The target is a 2,4-dihydroxyhept-2-ene-1,7-dioic acid aldolase from Alphaproteobacteria: MSQTTAIVATKNASRYLQQLCKHFAHKVEVEFTRAEGTVTLPFGTCRLSADPEHLSMSGASEADNLPRLERFLENHLARFAFRENPTIEWQRSI

The starting binder is an antibody Fv: VH: EVQLVESGGGLVQPGGSLRLSCEASEITLSDYHMNWVRQAPGKGLEWVSIITIDGNTNYADSVKGRFTISRDNSKNTMYLQMNSLRAEDTAVYYCARDDDYLPMGFWGQGTLVTVSS VL: QSVLTQPPSVSAAPGQKVTISCSGSSSYIENGLVSWYQQLPGTAPKLLIYDDLFRPSGIPDRFSGSKSGTSATLGITGLQTGDEADYYCGTRNYRTFISVFGGGTKLTVL

Predicted starting complex, target first:
């Protein structure tokens, strides 16, 4: 399993977390609160966490799927965060 | 029943202008990103323009500078102002709503624009 | 000359499976989210697949979407004569909200 994390500076972190989780909730396995979320996709898993200034997105997948997971999450956040268009930078770990 | 009804199509000369309307019922149009998509007779779909919930706009390169998308929230209506029309603008024009973040998840039935001498 | 390339036509018999491909640059396919649209003769398009792989409510599970590298694929199993239509892939850049469609594929059910 390969892992990646993006920490996004935003005052809307909880709102974006809930929007993301609600979007997937009828299609894949999702559990979430206002501050934490877990989304299980066919090609990887995502853990979300929110505080007043940051949204953290952590992904885990097989190595070949990690770029797909990053782009999938990035595009979904960009969809909901259209008003502020945040910068998203991924940091991979081994 | 939610409906999107396009109108304002017709025959126009090259170089002329036309304004299309898309009137929504049973939804508030400004709660959604709204699109124009066109289809020339016998051809494929071509995305034309979007107006976002916040009123930001963008356009396909083929129409940039000639077409303007706008919205009148008091009439629950979106518009496409088409200037400097060309023969290649001949198409059925659809309005399409991003249906709860689904890209172009809901479509009207279209209005025909013919640009011909 | 679409930035998304689809075969112009495909055909198969009723009950069979068909796939329709959509290819483009990494920025359109790999780094984007792919949607698929069905256009029955004389009608407006209808969304079949969004976000590479999900179906909107009311779309039967014999329609499927997948993506690998710079290629996306619409799969249709259990073909019916009513599936005879044009099929378009599309992508959107969620930073600019510019969308593009593929050139379309005519499906004939023989």
């Amino acid at each position: 399993m390969s892992q990646t994390t993006a920490i996004v500076a935003t005052k809307n972190a909880s709102r974006y977390l809930q929007q993301l989780c609600k979007h997937f909730a009828h299609k894949v396995e999702v559990e979430f609160t206002r501050a934490e979320g877990t989304v299980t996709l066919p090609f990887g898993t995502c853990r979300l966490s929110a505080d007043p200034e940051h949204l953290s997105m952590s992904g885990a997948s097989e190595a070949d799927n990690l770029p797909r997971l990053e782009r999938f999450l990035e595009n979904h956040l960009a969809r909901f965060a259209f008003r502020e268009n945040p910068t998203i930078e991924w940091q991979r770990s081994i | 029943e939610v409906q999107l009804v396009e109108s304002g199509g017709g025959l126009v000369q090259p170089g002329g202008s036309l304004r299309l309307s898309c009137e929504a019922s049973e939804i508030t149009l400004s709660d959604y990103h709204m699109n124009w998509v066109r289809q020339a007779p016998g051809k494929g779909l071509e995305w034309v323009s979007i107006i976002t919930i916040d009123g930001n706009t963008n356009y396909a390169d083929s129409v940039k500078g000639r077409f303007t998308i706008s919205r009148d929230n008091s009439k629950n209506t979106m518009y496409l102002q088409m200037n400097s029309l060309r023969a290649e603008d001949t198409a059925v024009y659809y309005c399409a709503r991003d249906d709860d973040y689904l890209p172009m998840g809901f479509w009207g039935q279209g209005t025909l624009v013919t640009v011909s001498s | 000359q679409s930035v998304l390339t689809q075969p112009p036509s495909v055909s198969a018999a009723p009950g069979q499976k068909v796939t329709i491909s959509c290819s483009g640059s990494s920025s359109y396919i790999e780094n984007g989210l792919v949607s698929w649209y069905q256009q029955l003769p004389g009608t407006a398009p209808k969304l079949l697949i969004y976000d590479d792989l999900f179906r909107p409510s009311g779309i039967p599970d014999r329609f499927s979407g997948s993506k690998s590298g710079t290629s996306a694929t619409l799969g249709i199993t259990g073909l019916q004569t009513g599936d005879e239509a044009d099929y378009y892939c599309g992508t959107r850049n969620y930073r600019t909200f510019i969308s593009v469609f593929g050139g379309g594929t005519k499906l004939t059910v023989l």

The site is largely helical, mixing aromatic residues (F24, F72, F80, F82) with basic ones (K27, R71, R79, R83). The binder's light chain covers H23 to V28 and much of the helix from R71 onward, while its heavy chain meets R79 to R83. Binder residues are always labelled heavy or light, and unlabelled residues belong to the target. Numbering runs sequentially along each chain, following no antibody scheme. Every structure and binding effect described here is predicted by computation, not measured.

## Design 1: heavy I53D

Heavy I53, in CDR-H2, only grazes F82 and R83. Changing it to aspartate gives a poorer predicted binder than the starting design. The new side chain forms a salt bridge with R83, but heavy D54 already pairs with that arginine, so a second acid may add too little to repay its loss of water.

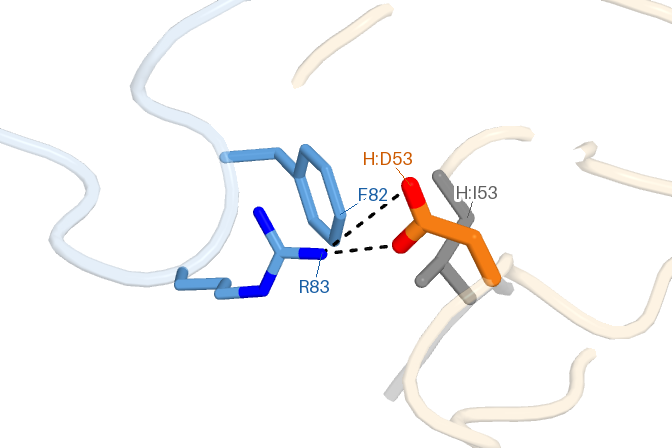
Heavy I53D beside F82 and R83, with the old side chain gray, the new one orange and target residues blue. Dashes in these pictures mark polar contacts in a single prediction; some don't hold up in repeat predictions, and the text doesn't count them.

## Design 2: light Y94H

Light Y94, in CDR-L3, lies against A78 and R79 and hydrogen-bonds to the arginine. With histidine here, the design is a much poorer predicted binder. The smaller ring touches only A78, suggesting that the loss of R79, with no new bond in exchange, is costly.

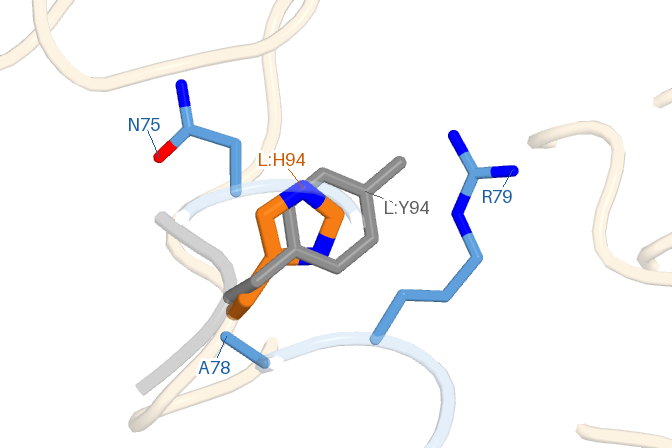
Light Y94H with N75, A78 and R79.

## Design 3: light Y94R

Arginine now replaces the same tyrosine beside A78 and R79. The result is a poorer predicted binder. Light R94 touches N75 and A78 and forms a salt bridge with E74, but leaves R79, which may repel it. Light N31 also loses R71, and light R95 loses its packing against N85 and its bond to the P86 backbone.

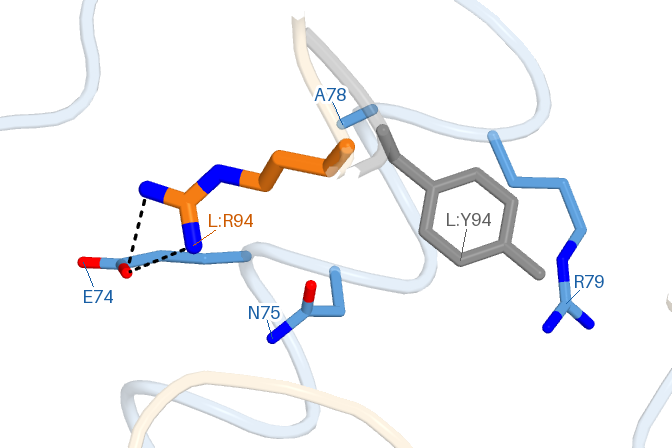
Light Y94R with E74, N75, A78 and R79.

## Design 4: light Y94S

Serine removes the ring that rests on A78 and R79 but retains a hydroxyl. This is about as good a predicted binder as the starting design, which remains the current lead. Light S94 sits against N75 and hydrogen-bonds to its side chain and backbone, plausibly compensating for the lost contacts.

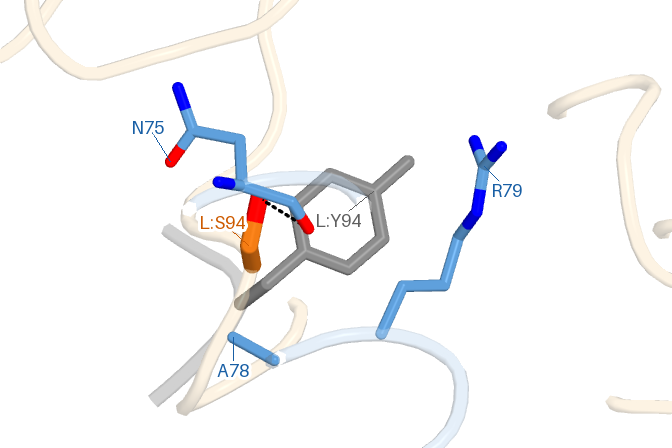
Light Y94S with N75, A78 and R79.

## Design 5: light D51V and light R95Y

Light D51, in CDR-L2, hydrogen-bonds to H23 and H76, touches F72 and forms a salt bridge with R79. Light R95, in CDR-L3, bonds to N85 and the P86 backbone. Mutating them to valine and tyrosine, respectively, yields a much poorer predicted binder. The complex cannot be modelled reliably, so the new contacts are unknown. Lost polar bonds are a likely cause, but neither mutation can be singled out.

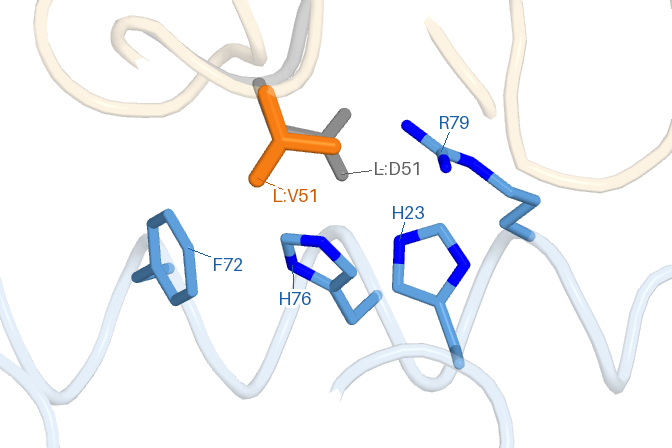
Light D51V, laid onto the earlier design's pose, with H23, F72, H76 and R79.

## Design 6: heavy Y101D and light N31D

Two residues become aspartate. Heavy Y101, in CDR-H3, rests against R79 and F80 and makes a backbone hydrogen bond to R79. Light N31, in CDR-L1, touches R71 and makes a backbone hydrogen bond to N75. The double mutant is a better predicted binder and becomes the current lead.

Heavy D101 hydrogen-bonds to H23 and forms a salt bridge with K27, while light D31 pairs with R71. Light E30 and light G32 gain backbone bonds to N75, and light R95 pairs with E74, although light L33 loses F72. Matching acids to this basic surface probably helps, but the share due to each mutation is unknown.

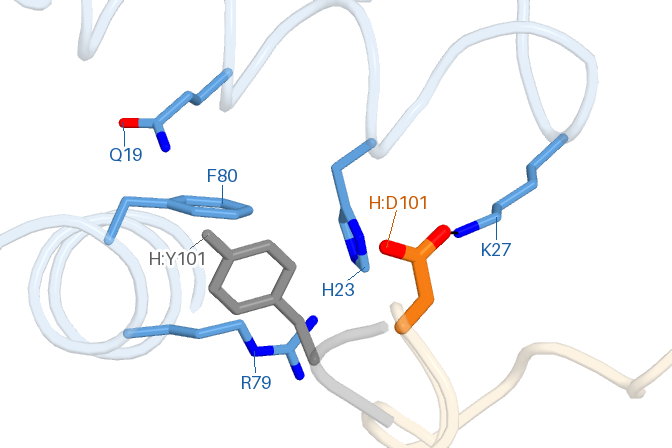
Heavy Y101D with Q19, H23, K27, R79 and F80.

## Design 7: light Y94H

In the new lead, light Y94 still contacts A78 and bonds to R79, and histidine is substituted again. The design is a poorer predicted binder. Light H94 touches N75 and A78 without replacing the hydrogen bond, which again may explain the drop. Light L33 regains F72, but other contacts disappear, including the salt bridge from light R95 to E74.

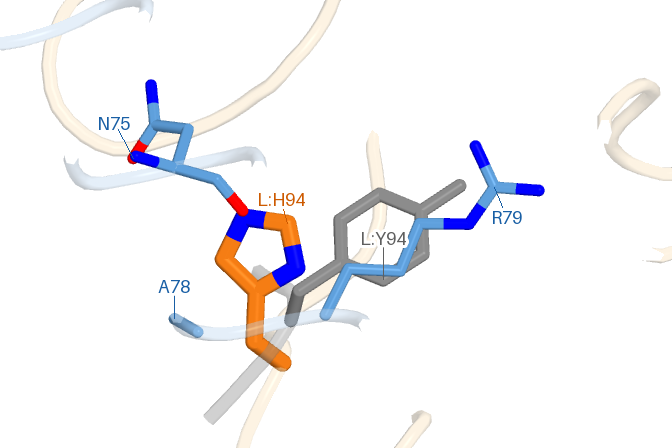
Light Y94H near N75, A78 and R79.

## Design 8: light F54L and light Y94I

Light F54, in CDR-L2, nestles among F24, K27 and V28. It becomes leucine, while isoleucine replaces light Y94 beside A78 and R79. A much poorer predicted binder results. Light L54 keeps only F24, and light I94 touches N75 and A78 but not R79. K27 also loses its bonds to heavy D101 and light Y50. Reduced aromatic packing and lost polar bonds could both contribute.

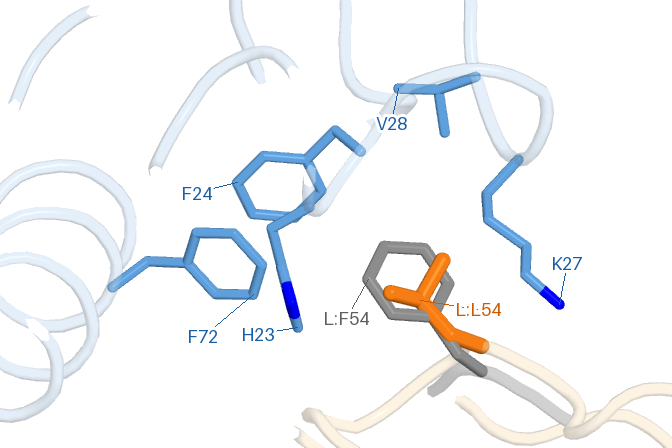
Light F54L with H23, F24, K27, V28 and F72.

## Design 9: light L33S and light Y94A

Both mutations shorten side chains along one target helix: light L33, in CDR-L1, lies on N75 and H76, and light Y94 on A78 and R79. Compared with the current lead, this is a much poorer predicted binder. Light S33 scarcely reaches R79, and light A94 touches only N75. Together they probably leave too little of the helix covered.

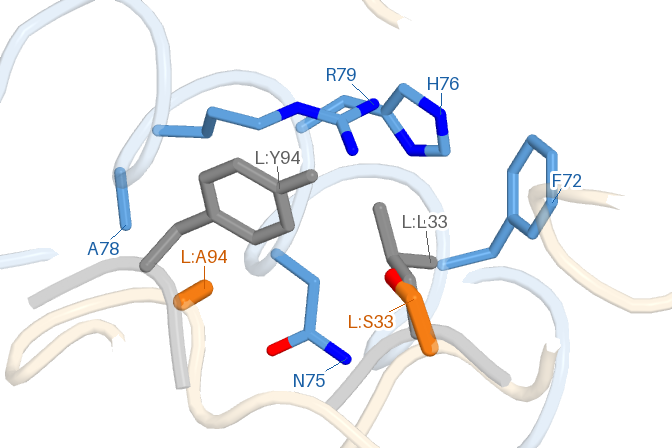
Light Y94A and light L33S with F72, N75, H76, A78 and R79.

## Design 10: light Y94E

Glutamate takes the place of the tyrosine that contacts A78 and hydrogen-bonds to R79. The design is a better predicted binder, and the mutation joins the current lead. Light E94 preserves both packing contacts and forms a salt bridge with R79, while light L33 recovers F72. Light R92 now lies close to R79, a meeting of like charges that the glutamate may soften. The position apparently depends more on a suitable polar bond than on a ring.

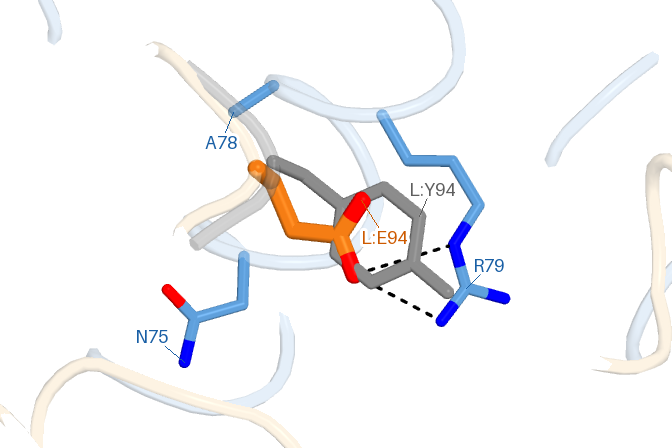
Light Y94E with N75, A78 and R79.

## Design 11: light L33D and light D51Y

Aspartate replaces light L33, which covers F72, N75 and H76, and tyrosine replaces light D51, the partner of H23, H76 and R79. The pair makes a much poorer predicted binder, with no trustworthy model of the complex. A charge against F72 and a bulky ring among the histidines are both plausible liabilities, though their effects cannot be separated.

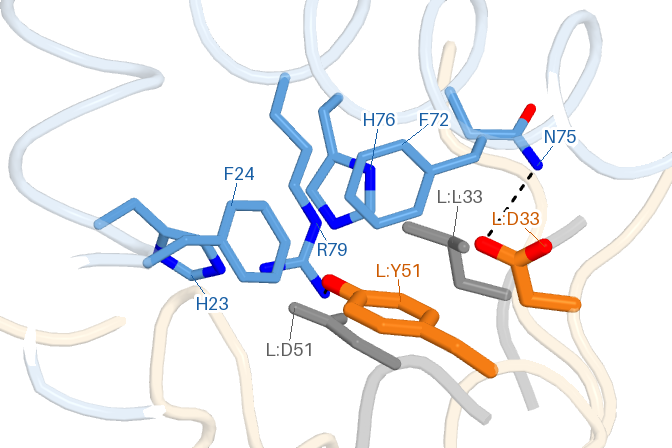
Light D51Y and light L33D with H23, F24, F72, N75, H76 and R79.

## Design 12: light F54W

Light F54, now touching F24, K27, V28 and F72, is enlarged to tryptophan. The design is neither a better nor a poorer predicted binder, and the lead keeps phenylalanine. Light W54 holds all these contacts except V28. The patch seems to accept a larger aromatic ring without rewarding it.

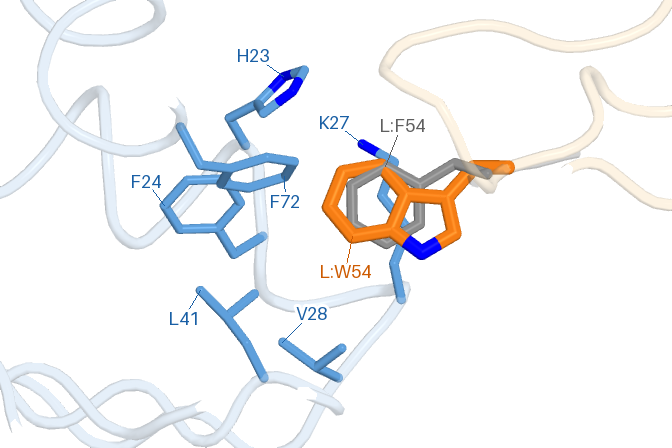
Light F54W with H23, F24, K27, V28, L41 and F72.

## Design 13: light F54D

The same phenylalanine, set among F24, K27, V28 and F72, becomes aspartate. This design is a much poorer predicted binder. Light D54 touches only K27, without a salt bridge, and neighbouring light L53 loses P42 and F72. Despite the nearby lysine, this part of the target appears to need hydrophobic cover.

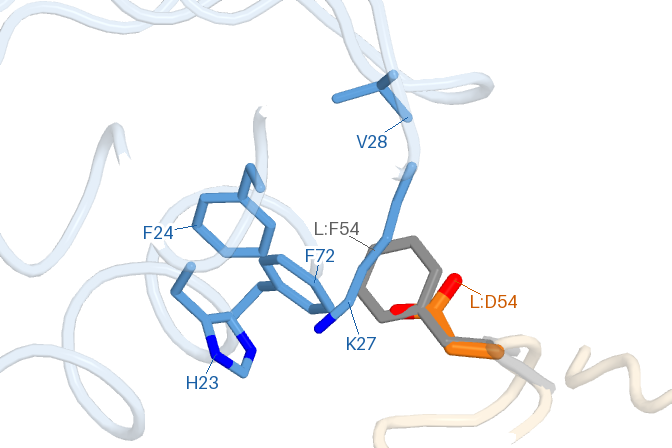
Light F54D with H23, F24, K27, V28 and F72.

## Design 14: light D52M

Light D52, in CDR-L2, has only marginal contact with R68 and F72. Methionine at this position gives a much poorer predicted binder. It settles against F72, but light L53 loses that ring and framework residue light K67 loses its backbone bond to R68. Methionine may displace its neighbour while removing a useful negative charge near R68.

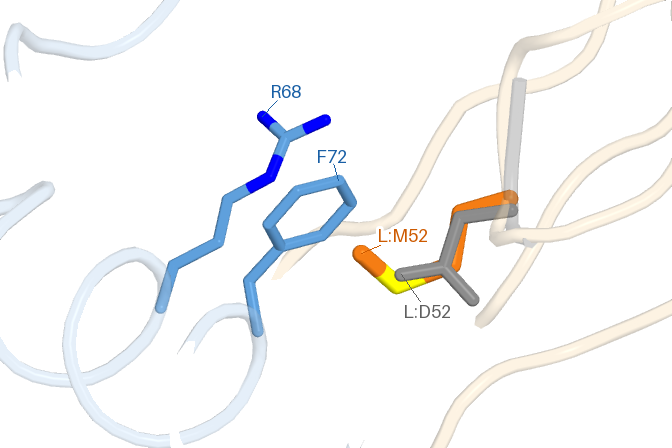
Light D52M with R68 and F72.

## Design 15: heavy D100L

Heavy D100, in CDR-H3, just brushes R79 and F80. With leucine in its place, the design is a better predicted binder and takes over as the current lead. Heavy L100 packs against F80 and F82 and makes a backbone hydrogen bond to R79. Elsewhere, light D52 gains a salt bridge with R68. Leucine probably suits the two phenylalanines because it buries their nonpolar surface without the cost of burying a charge.

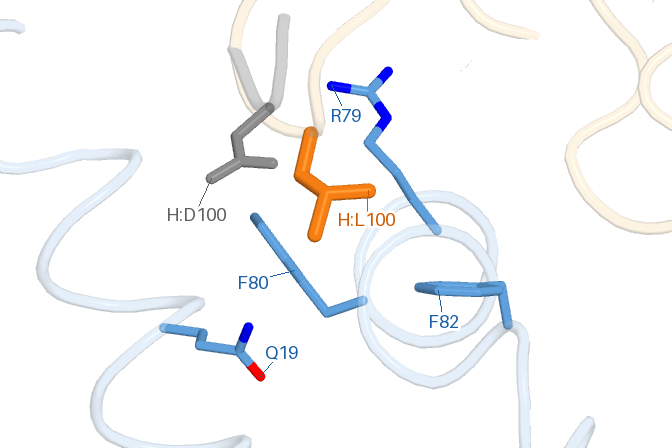
Heavy D100L with Q19, R79, F80 and F82.

## Design 16: light D51Q

Light D51, still bonded to H23, H76 and R79, changes to glutamine, which is polar but longer and neutral. The outcome is a much poorer predicted binder whose placement on the target is uncertain. Because this mutation stands alone, it points to the aspartate itself, whose charge, short reach or both seem necessary.

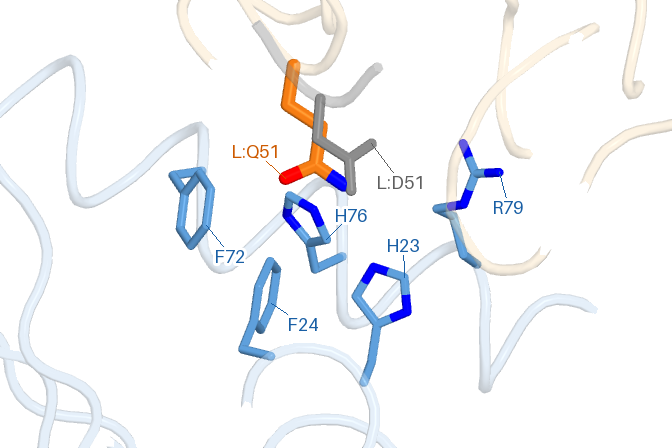
Light D51Q with H23, F24, F72, H76 and R79.

## Design 17: light E94H

Light E94 lies along N75, A78 and R79 and pairs with the arginine. Exchanging it for histidine produces a much poorer predicted binder. Only its A78 contact survives, while light D31 stops packing against R71 and light D52 loses its salt bridge with R68. As with the earlier histidines, giving up R79 without a compensating bond is the likely cost.

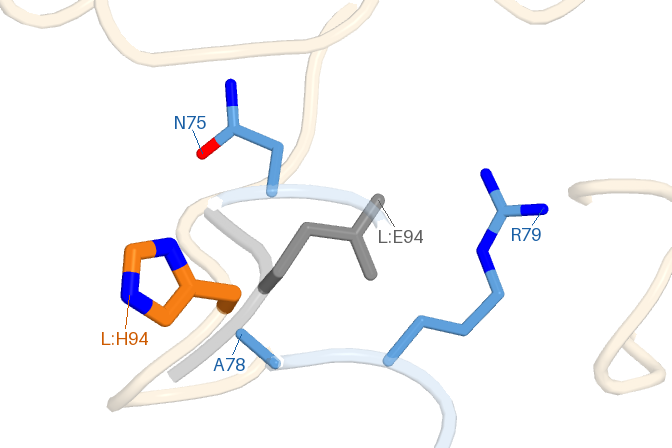
Light E94H with N75, A78 and R79.

## Design 18: light R95K

Light R95 touches A78 and hydrogen-bonds to N85 and the P86 backbone. The lysine variant is a comparable predicted binder, so the lead retains arginine. Light K95 makes only glancing contact with E74, A78 and N85. The contacts do not explain why losing these bonds costs so little.

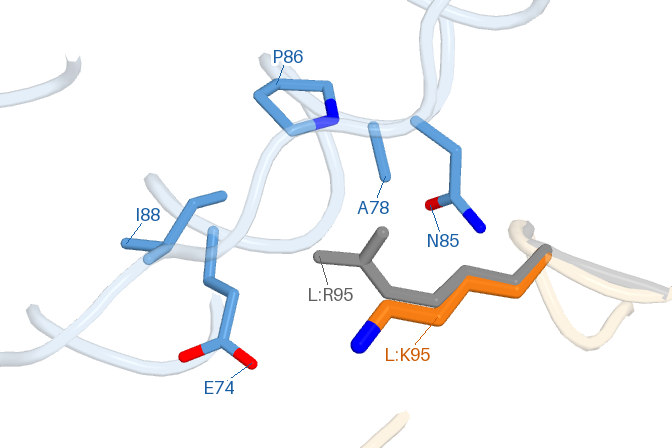
Light R95K with E74, A78, N85, P86 and I88.

## The resulting binder

Design 15 is the best overall and a much better predicted binder than the start. It carries heavy D100L, heavy Y101D, light N31D and light Y94E: VH: EVQLVESGGGLVQPGGSLRLSCEASEITLSDYHMNWVRQAPGKGLEWVSIITIDGNTNYADSVKGRFTISRDNSKNTMYLQMNSLRAEDTAVYYCARDDLDLPMGFWGQGTLVTVSS VL: QSVLTQPPSVSAAPGQKVTISCSGSSSYIEDGLVSWYQQLPGTAPKLLIYDDLFRPSGIPDRFSGSKSGTSATLGITGLQTGDEADYYCGTRNERTFISVFGGGTKLTVL

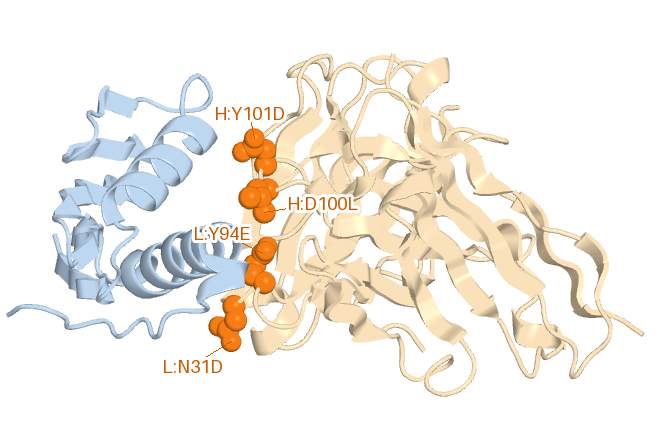
The final complex, with the target pale blue, the binder pale orange and side chains that differ from the start as orange spheres.

The predictions favor acids placed directly against the target's basic residues and histidines. Light D51 ties together H23, H76 and R79, and no tested design tolerates its loss. At light 94, glutamate paired with R79 does best, tyrosine and serine are acceptable, and histidine and arginine are disfavored. Aspartates at heavy 101 and light 31, beside H23 and R71, help when introduced together, although their initial salt bridges are absent from the final model. Light D52 is worth keeping near R68.

Where the target presents phenylalanines, the predictions favor hydrophobic side chains: an aromatic ring at light 54 against F24 and F72, and leucine at heavy 100 against F80 and F82. Leucine also appears suitable at light 33, though it is changed only in double mutants, and light 95 accepts arginine or lysine. The changes to avoid are an acid in either hydrophobic patch, a second acid beside R83 at heavy 53, and any loss of the polar bonds around R79 that brings nothing in return.